# Tuning a helical minibinder against a response regulator domain

The starting design is a 68-residue minibinder with three helices, two of which rest against a response regulatory domain-containing protein from Desulfuromonas sp.

Target sequence: MSSKKLKIMIVEDEKSVRESHTWFFEDLGNEVIFGEVPFSCDVWKGYSCTRNAPCADVLIIDHHLPGMKGLEFLADLKTKGCKRPFSNVLLISGDTTSIDMDKAKEIGVTVVQKPMEIEFLEAWLKNIKRPDDRQLNSIYLKSNKSDPN

Starting design: QDLALEFRNIFKILLRAGDPDRAAEIFQDYFEQLVRRFAEQGDPERLDAALFMYQFFERRADRIRRRQ

Structure prediction before any mutation:
């Protein structure tokens, strides 16, 4: 009934932008993991993803990454086994006119112009889809052998 | 320089003093100087960060006013 805590991954190479977004999401009560690049992601390293579930609930990623465009990385994620719902991804840029919007739509990500509007972010977070809620409830049922109602 | 950390620390100190209107005035003056500097230097990413943090500051200050 109250808003649930999300795990939010922020990928942004500019420290001031990265930390301002981190501060905002943490102030809302979420867990934030961050980096200049997605250094823990096997797809970023050139491999396929072997995870069974998304590594975070939300991804906020800059289009201009060192060595690769964010949209290109997102396309790689989608074809190389990433389990994240791409509706839970924001691709952010200081100049969205340079982004292939047809490709972003095909992948299913939302494109946002920097600086992001806080009212938009608050509304967007309320609509985050979390299939993991159903999986976590199933785990509890198996572990406790009780009727969770 | 770690701009977001500096903002966060100044923010916490000013708002803990319990006078959000004075904190807003001091922060506004500081913020306007930074915005001008980043615009003059052609530093759009730091400008974007500053503008985002200003929105966050106004939200935090309003929350504190409501508690007083």
């Amino acid at each position: 009934m109250s808003s649930k805590k999300l795990k939010i991954m922020i990928v942004e190479d500019e420290k001031s932008v990265r930390e301002s977004h981190t501060w905002f999401f943490e102030d809302l009560g979420n867990e934030v993991i961050f980096g200049e690049v997605p250094f823990s992601c096997d797809v970023w390293k050139g491999y396929s993803c072997t995870r069974n579930a998304p590594c975070a609930d939300v991804l906020i990623i800059d289009h201009h990454l060192p060595g690769m465009k964010g949209l290109e990385f997102l396309a790689d994620l989608k074809t190389k086994g990433c389990k994240r719902p791409f509706s839970n991804v924001l691709l952010i840029s200081g100049d969205t006119t340079s982004i292939d919007m047809d490709k972003a739509k095909e992948i299913g990500v939302t494109v946002v112009q920097k600086p992001m509007e806080i009212e938009f972010l608050e509304a967007w977070l309320k609509n985050i889809k979390r299939p993991d809620d159903r999986q976590l409830n199933s785990i509890y049922l198996k572990s406790n052998k009780s009727d969770p109602n | 320089q770690d701009l977001a950390l500096e903002f966060r620390n100044i923010f916490k100190i000013l708002l803990r003093a319990g006078d959000p209107d004075r904190a807003a005035e001091i922060f506004q003056d500081y913020f306007e100087q930074l915005v001008r500097r980043f615009a003059e230097q052609g530093d759009p990413e730091r400008l974007d960060a500053a503008l985002f943090m200003y929105q966050f500051f106004e939200r935090r200050a309003d929350r504190i006013r409501r508690r007083q």

Binder helix 1 lies along the target's S16, E19 and W23. Helix 3 runs from an acidic cluster around the target's E12, across a hydrophobic patch around its F24 and I118, to salt bridges with its D27 and E122.

Every structure and outcome here comes from computational prediction, not measurement. Each step mutates the current lead, the best binder so far.

## Along helix 3

Step 1 combines D2G, A4N, D48W and Q55I. On the target, D2 sits near the like-charged E19, A4 touches E19, D48 rests on K114 and P115, and Q55 hydrogen bonds to the backbone of M116 and I118. Carrying these mutations, the binder is predicted to attach about as firmly as before. W48 additionally reaches the target's G94, while I55 gives up the hydrogen bonds. Gains and losses may cancel, and the starting design stays the lead.

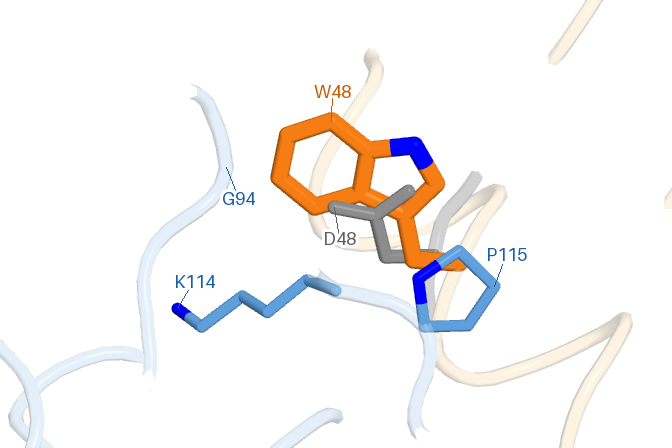
D48W beside the target's G94, K114 and P115, with the old side chain gray, the new one orange and target residues blue. Only one of the repeated predictions is pictured each time, with dashes for its possible hydrogen bonds; only those that persist from model to model count as bonds in the text.

Step 2 tries A4L, E45N and F56H. A4 touches the target's E19, E45 crowds its acidic E12, D13, E14 and D62, and F56 lies against its W23, F24 and D27. The modelled interaction gains strength, and all three mutations carry forward. L4 meets the target's S16, N45 removes a repelling charge, and H56 keeps the ring contacts while hydrogen bonding to D27. Both polar substitutions suit their acidic neighbours, though the credit is shared.

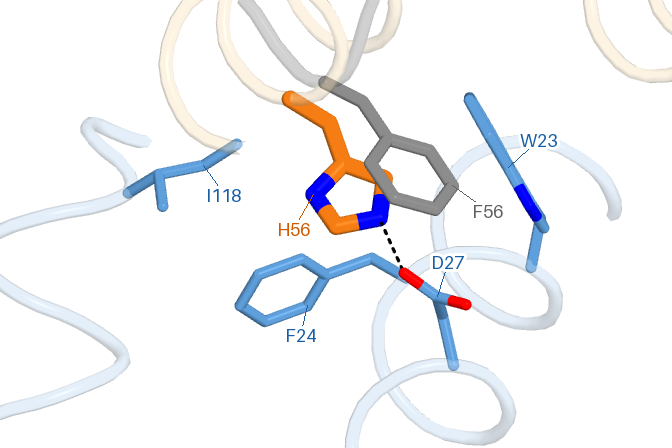
F56H with the target's W23, F24, D27 and I118.

Step 3 makes D48G, L51I, F52L and R63K. D48 and L51 flank the target's P115, F52 nestles among its S20, H21, F24, M116, I118 and L121, and R63 pairs with its E122. Introducing these mutations is expected to lower binding, so the lead stands. G48 only grazes P115, I51 and K63 lose steady contact, and L52 retains just F24, I118 and L121. Thinner packing is the likely cost.

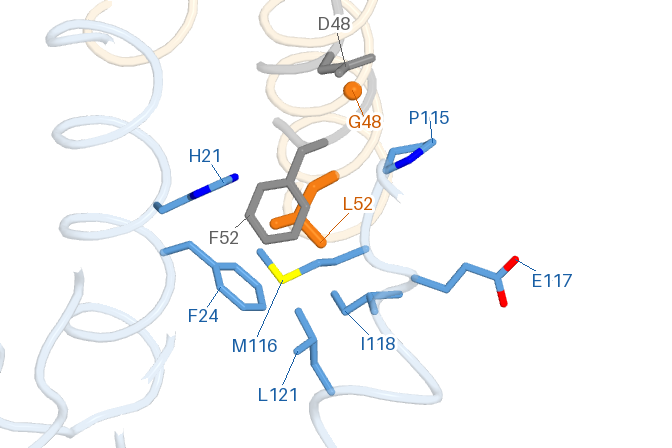
F52L and D48G with the target's H21, F24, P115, M116, I118 and L121.

## Helix 1 and the charged margins

Step 4 brings E6D, R8V, K12R and A24E. Of the old residues, only R8 has a steady contact, with the target's W23. As a result of these mutations, predicted affinity increases, making this the current lead. V8 sits against the target's S20, R12 takes over W23, and the binder's D6 and E24 stay out of contact. L4 and L5 pick up the target's V17 and E19, suggesting that helix 1 settles into a better fit.

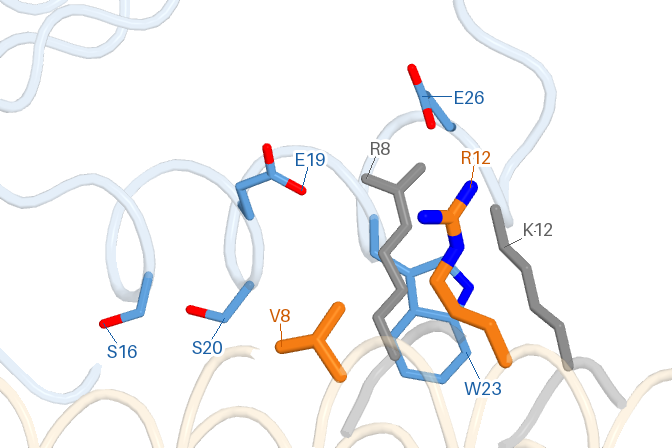
R8V and K12R near the target's S20 and W23, with the old binder laid onto the new pose.

Step 5 tests R12K, N45D and R59K. R12 leans on the target's W23, N45 hydrogen bonds to its E12 and K114, and R59 pairs with its E119 and E122. Should these be adopted, the target is predicted to be held about equally tightly, so the lead is unchanged. K12 still reaches W23, D45 forms a salt bridge with K114, and K59 keeps the one with E122. Each seems an adequate substitute.

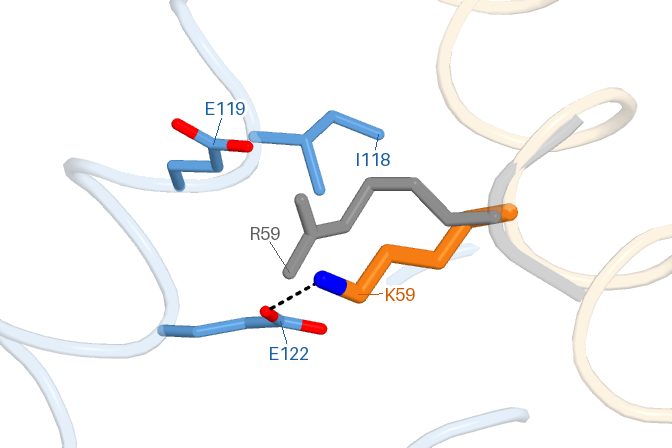
R59K with the target's I118, E119 and E122.

Step 6 is N45K alone, replacing the amide that links the target's E12 and K114. Checked in silico, it looks like a downgrade and is dropped. K45 gains salt bridges with the target's E12, D13 and D62, but sits near its positive K114. That repulsion, or the cost of stripping water from so many charges, may outweigh the new pairs.

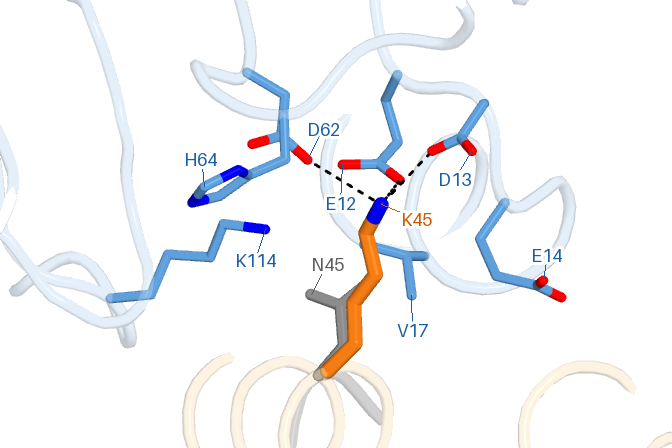
N45K among the target's E12, D13, D62 and K114.

## The hydrophobic patch and its rim

Step 7 is F52Y, adding a hydroxyl to the ring surrounded by the target's H21, F24, M116, I118 and L121. Carrying it, the binder is predicted to attach far less firmly, and the lead stands. No reliable pose emerges, so there are no new contacts to read. The pocket probably lacks the room or the polar partner a hydroxyl needs.

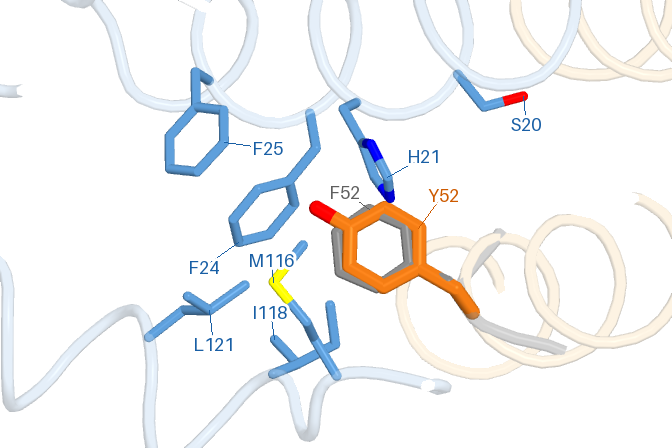
F52Y with the target's H21, F24, M116, I118 and L121.

Step 8 combines L5Y, R12K, H56E and R59W. On the target, L5 touches E19, R12 touches W23, H56 bonds to D27, and R59 pairs with E119 and E122. The modelled interaction loses a great deal of strength against the current lead. Y5 loses contact, E56 no longer bonds to D27, and W59 trades salt bridges for packing and a hydrogen bond. This acidic rim probably disfavors gaining an acid and losing a base.

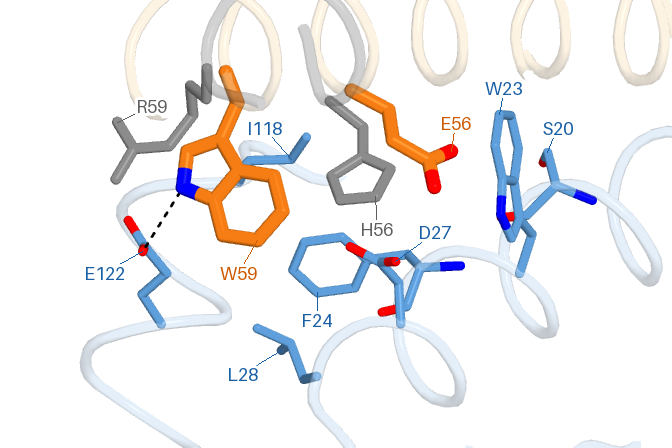
H56E and R59W with the target's W23, F24, D27, L28, I118 and E122.

Step 9 makes F11Y, D48G and R63Y. F11 and R63 only brush the target's W23 and E122 respectively, while D48 rests on its K114 and P115. Introducing these is expected to lower binding, and none is kept. Neither tyrosine finds a steady partner, and G48 again leaves little contact with P115. Glycine at 48 is suspect, though never tested alone.

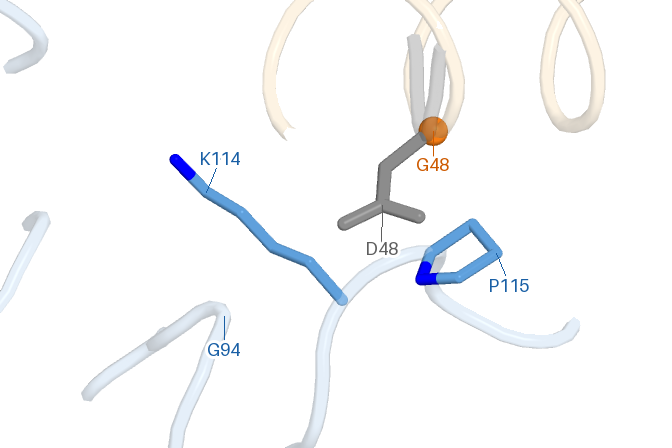
D48G beside the target's G94, K114 and P115.

## Around the target's W23

Step 10 is R12A, shortening a side chain that lies on the target's W23. Predicted affinity holds, and the lead keeps its arginine. A12 still touches W23, so the long charged side chain seems dispensable.

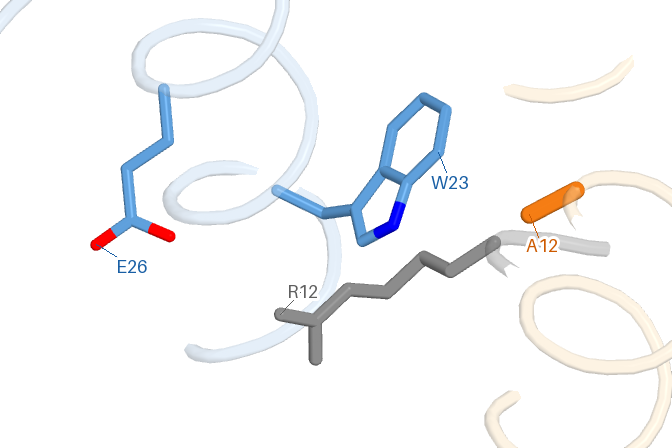
R12A with the target's W23 and E26.

Step 11 is F11S, replacing a ring that only skims the target's W23. Should it be adopted, the target is predicted to be held far more tightly, and it becomes the current lead. S11 now sits against W23, as does the binder's F57, while V8 reaches the target's E19. The bulky ring may have been keeping the binder from seating around the tryptophan.

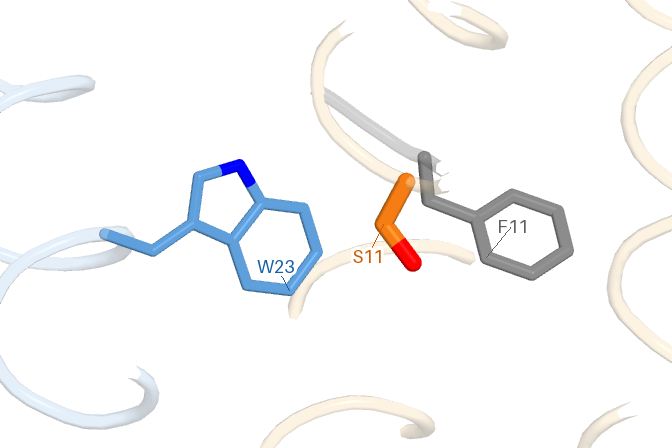
F11S next to the target's W23.

## The polar contacts along helix 3

Step 12 tries R46E, D48Y and R60Y. R46 and R60 form salt bridges with the target's E14 and D27 respectively, and D48 rests on its K114 and P115. Checked in silico, this looks like a major downgrade, and the lead stands. Y48 packs much as tryptophan did, but both salt bridges disappear. Their loss is the likelier cause.

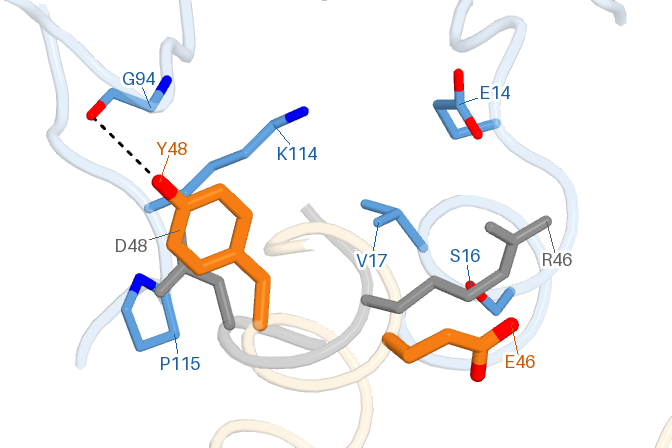
D48Y and R46E with the target's E14, S16, G94, K114 and P115.

Step 13 combines N9R, N45K, A49G and M53L. N9 has no steady partner, N45 bonds to the target's K114, A49 touches its V17, and M53 its S20 and W23. Carrying these, the binder is predicted to attach about as firmly, so the lead is unchanged. R9 pairs with the target's E19, K45 returns to the acidic cluster, G49 makes only light contact, and L53 keeps W23. Since N45K alone lowered predicted binding, the others may be compensating.

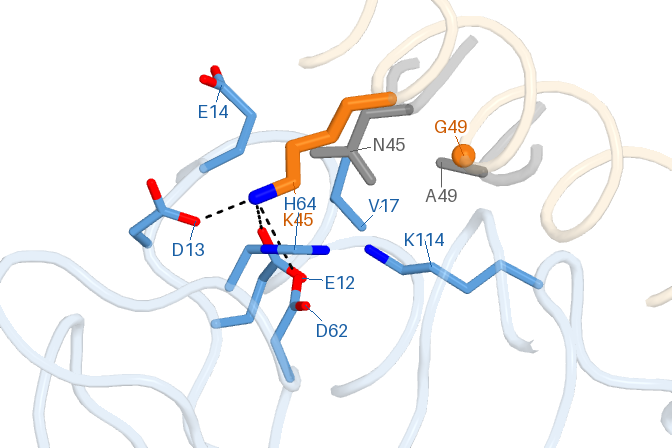
N45K and A49G with the target's E12, D13, V17, D62 and K114.

Step 14 makes D2K, Q55N, F57Y and R59N. On the target, D2 bonds to S16, Q55 to the backbone of M116 and I118, F57 touches W23, and R59 pairs with E119 and E122. The modelled interaction is much weaker than the current lead's. Y57 gains a hydrogen bond to D27, but K2 loses contact and both asparagines keep only glancing contacts. They are probably too short, and N59 also lacks the charge.

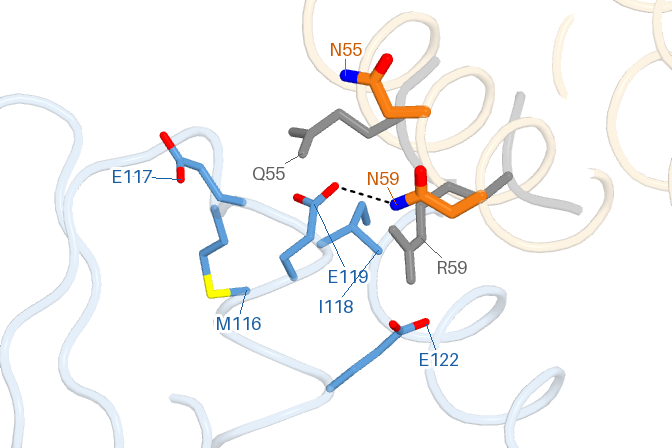
R59N and Q55N with the target's M116, I118, E119 and E122.

## Against the target's first helix

Step 15 pairs F7L and Q33I with A49G and M53L. F7 and Q33 have no steady target contact, A49 touches the target's V17, and M53 its S20 and W23. Introducing these is expected to raise binding, and all four carry forward. The backbone of G49 hydrogen bonds to S20, L53 stays on W23, and L5 gains the target's K15 and S16. Glycine may allow a closer approach, while any effect of L7 or I33 is presumably indirect.

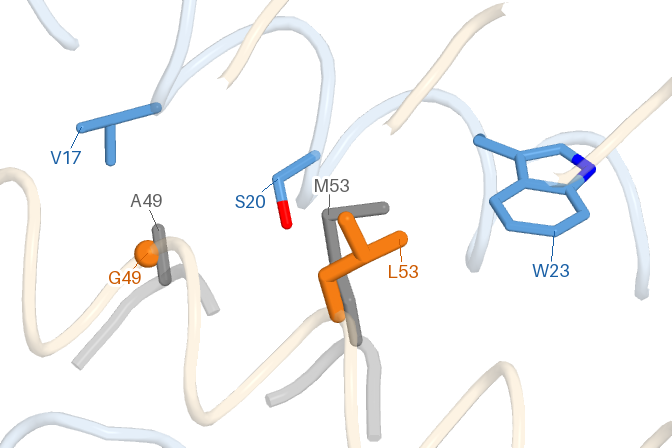
M53L and A49G with the target's V17, S20 and W23.

Step 16 brings D2R, R12Y, N45E and R46A. D2 lies near the target's E14, R12 touches its W23, N45 bonds to its E12 and K114, and R46 pairs with E14. As a result of these mutations, predicted affinity falls sharply, and the lead stands. R2 has no partner, Y12 keeps W23, and A46 loses the salt bridge. E45 pairs with K114 but faces the target's E12 and D62, so charge mismatch probably contributes.

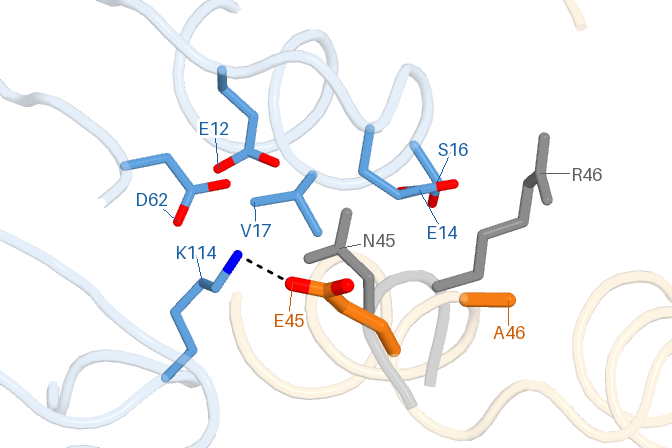
N45E and R46A with the target's E12, E14, S16, D62 and K114.

Step 17 is L3P, at a position with no steady target contact. Should it be adopted, the target is predicted to be held far more weakly, so leucine stays. P3 makes no contact either, but neighbouring L4 loses the target's S16 and V17. Proline lacks a backbone amide hydrogen and may distort the start of helix 1.

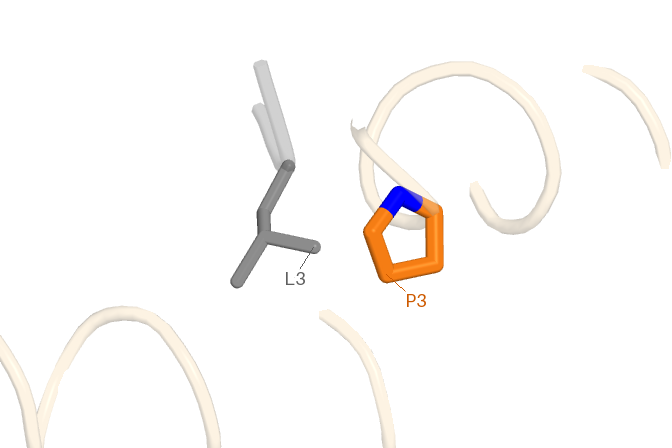
L3P, with the old binder laid onto the new pose and no target residue close enough to draw.

Step 18 combines D2Y, R12L, L15S and L51I. D2 lies near the target's E14, the binder's R12 and L15 touch its W23, and L51 touches its P115. Checked in silico, this looks like a severe downgrade and is dropped. No dependable pose emerges, so contacts cannot explain the result.

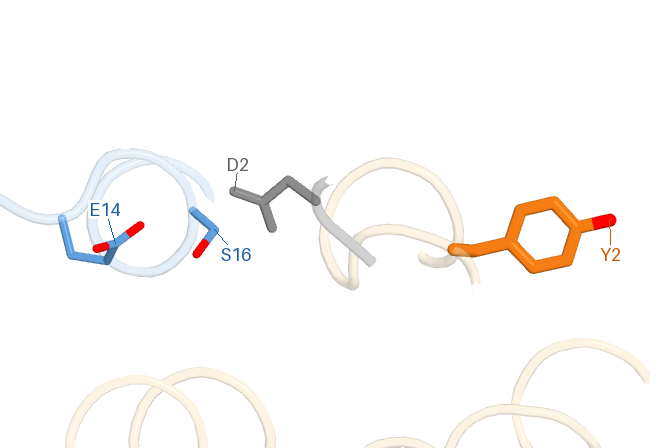
D2Y near the target's E14 and S16, with the variant laid onto the earlier design's pose.

## What this target wants

The best design is the one from step 15, carrying the mutations of steps 2, 4, 11 and 15. Its interface is confidently modelled, and it is predicted to bind far better than the start.

Final design: QDLLLDLVNISRILLRAGDPDRAEEIFQDYFEILVRRFAEQGDPNRLDGALFLYQHFERRADRIRRRQ

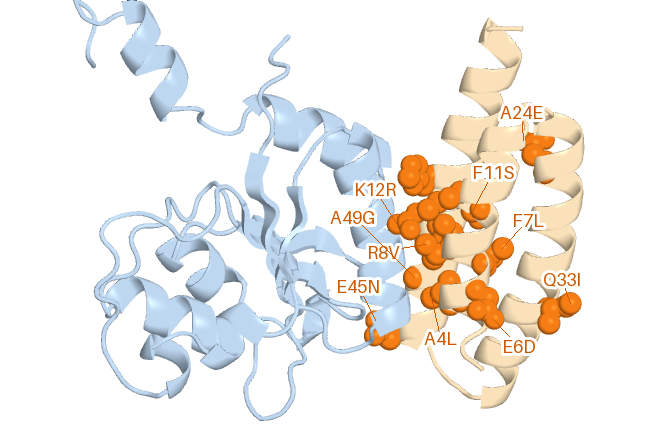
The final complex, with the target pale blue, the binder pale orange and side chains that differ from the start as orange spheres.

The predictions favor phenylalanine at binder position 52, filling the pocket by the target's F24, I118 and L121. Nearby, they favor H56 bonding to the target's D27, Q55 reaching its backbone, and D48 and L51 covering its P115. Positive residues at 46, 59 and 60 suit the target's acidic margins, while neutral asparagine suits the mixed charges around 45.

Against the target's first helix, the preference is for compact residues: L4, L5, V8, G49, L53 and especially a small serine at 11. Position 12 appears tolerant.

The clearest things to avoid, each predicted to hurt on its own, are tyrosine at 52, proline at 3 and lysine at 45, along with the original phenylalanine at 11. Glycine at 48 and removal of the marginal salt bridges also look unfavorable, though that evidence comes only from combined mutations.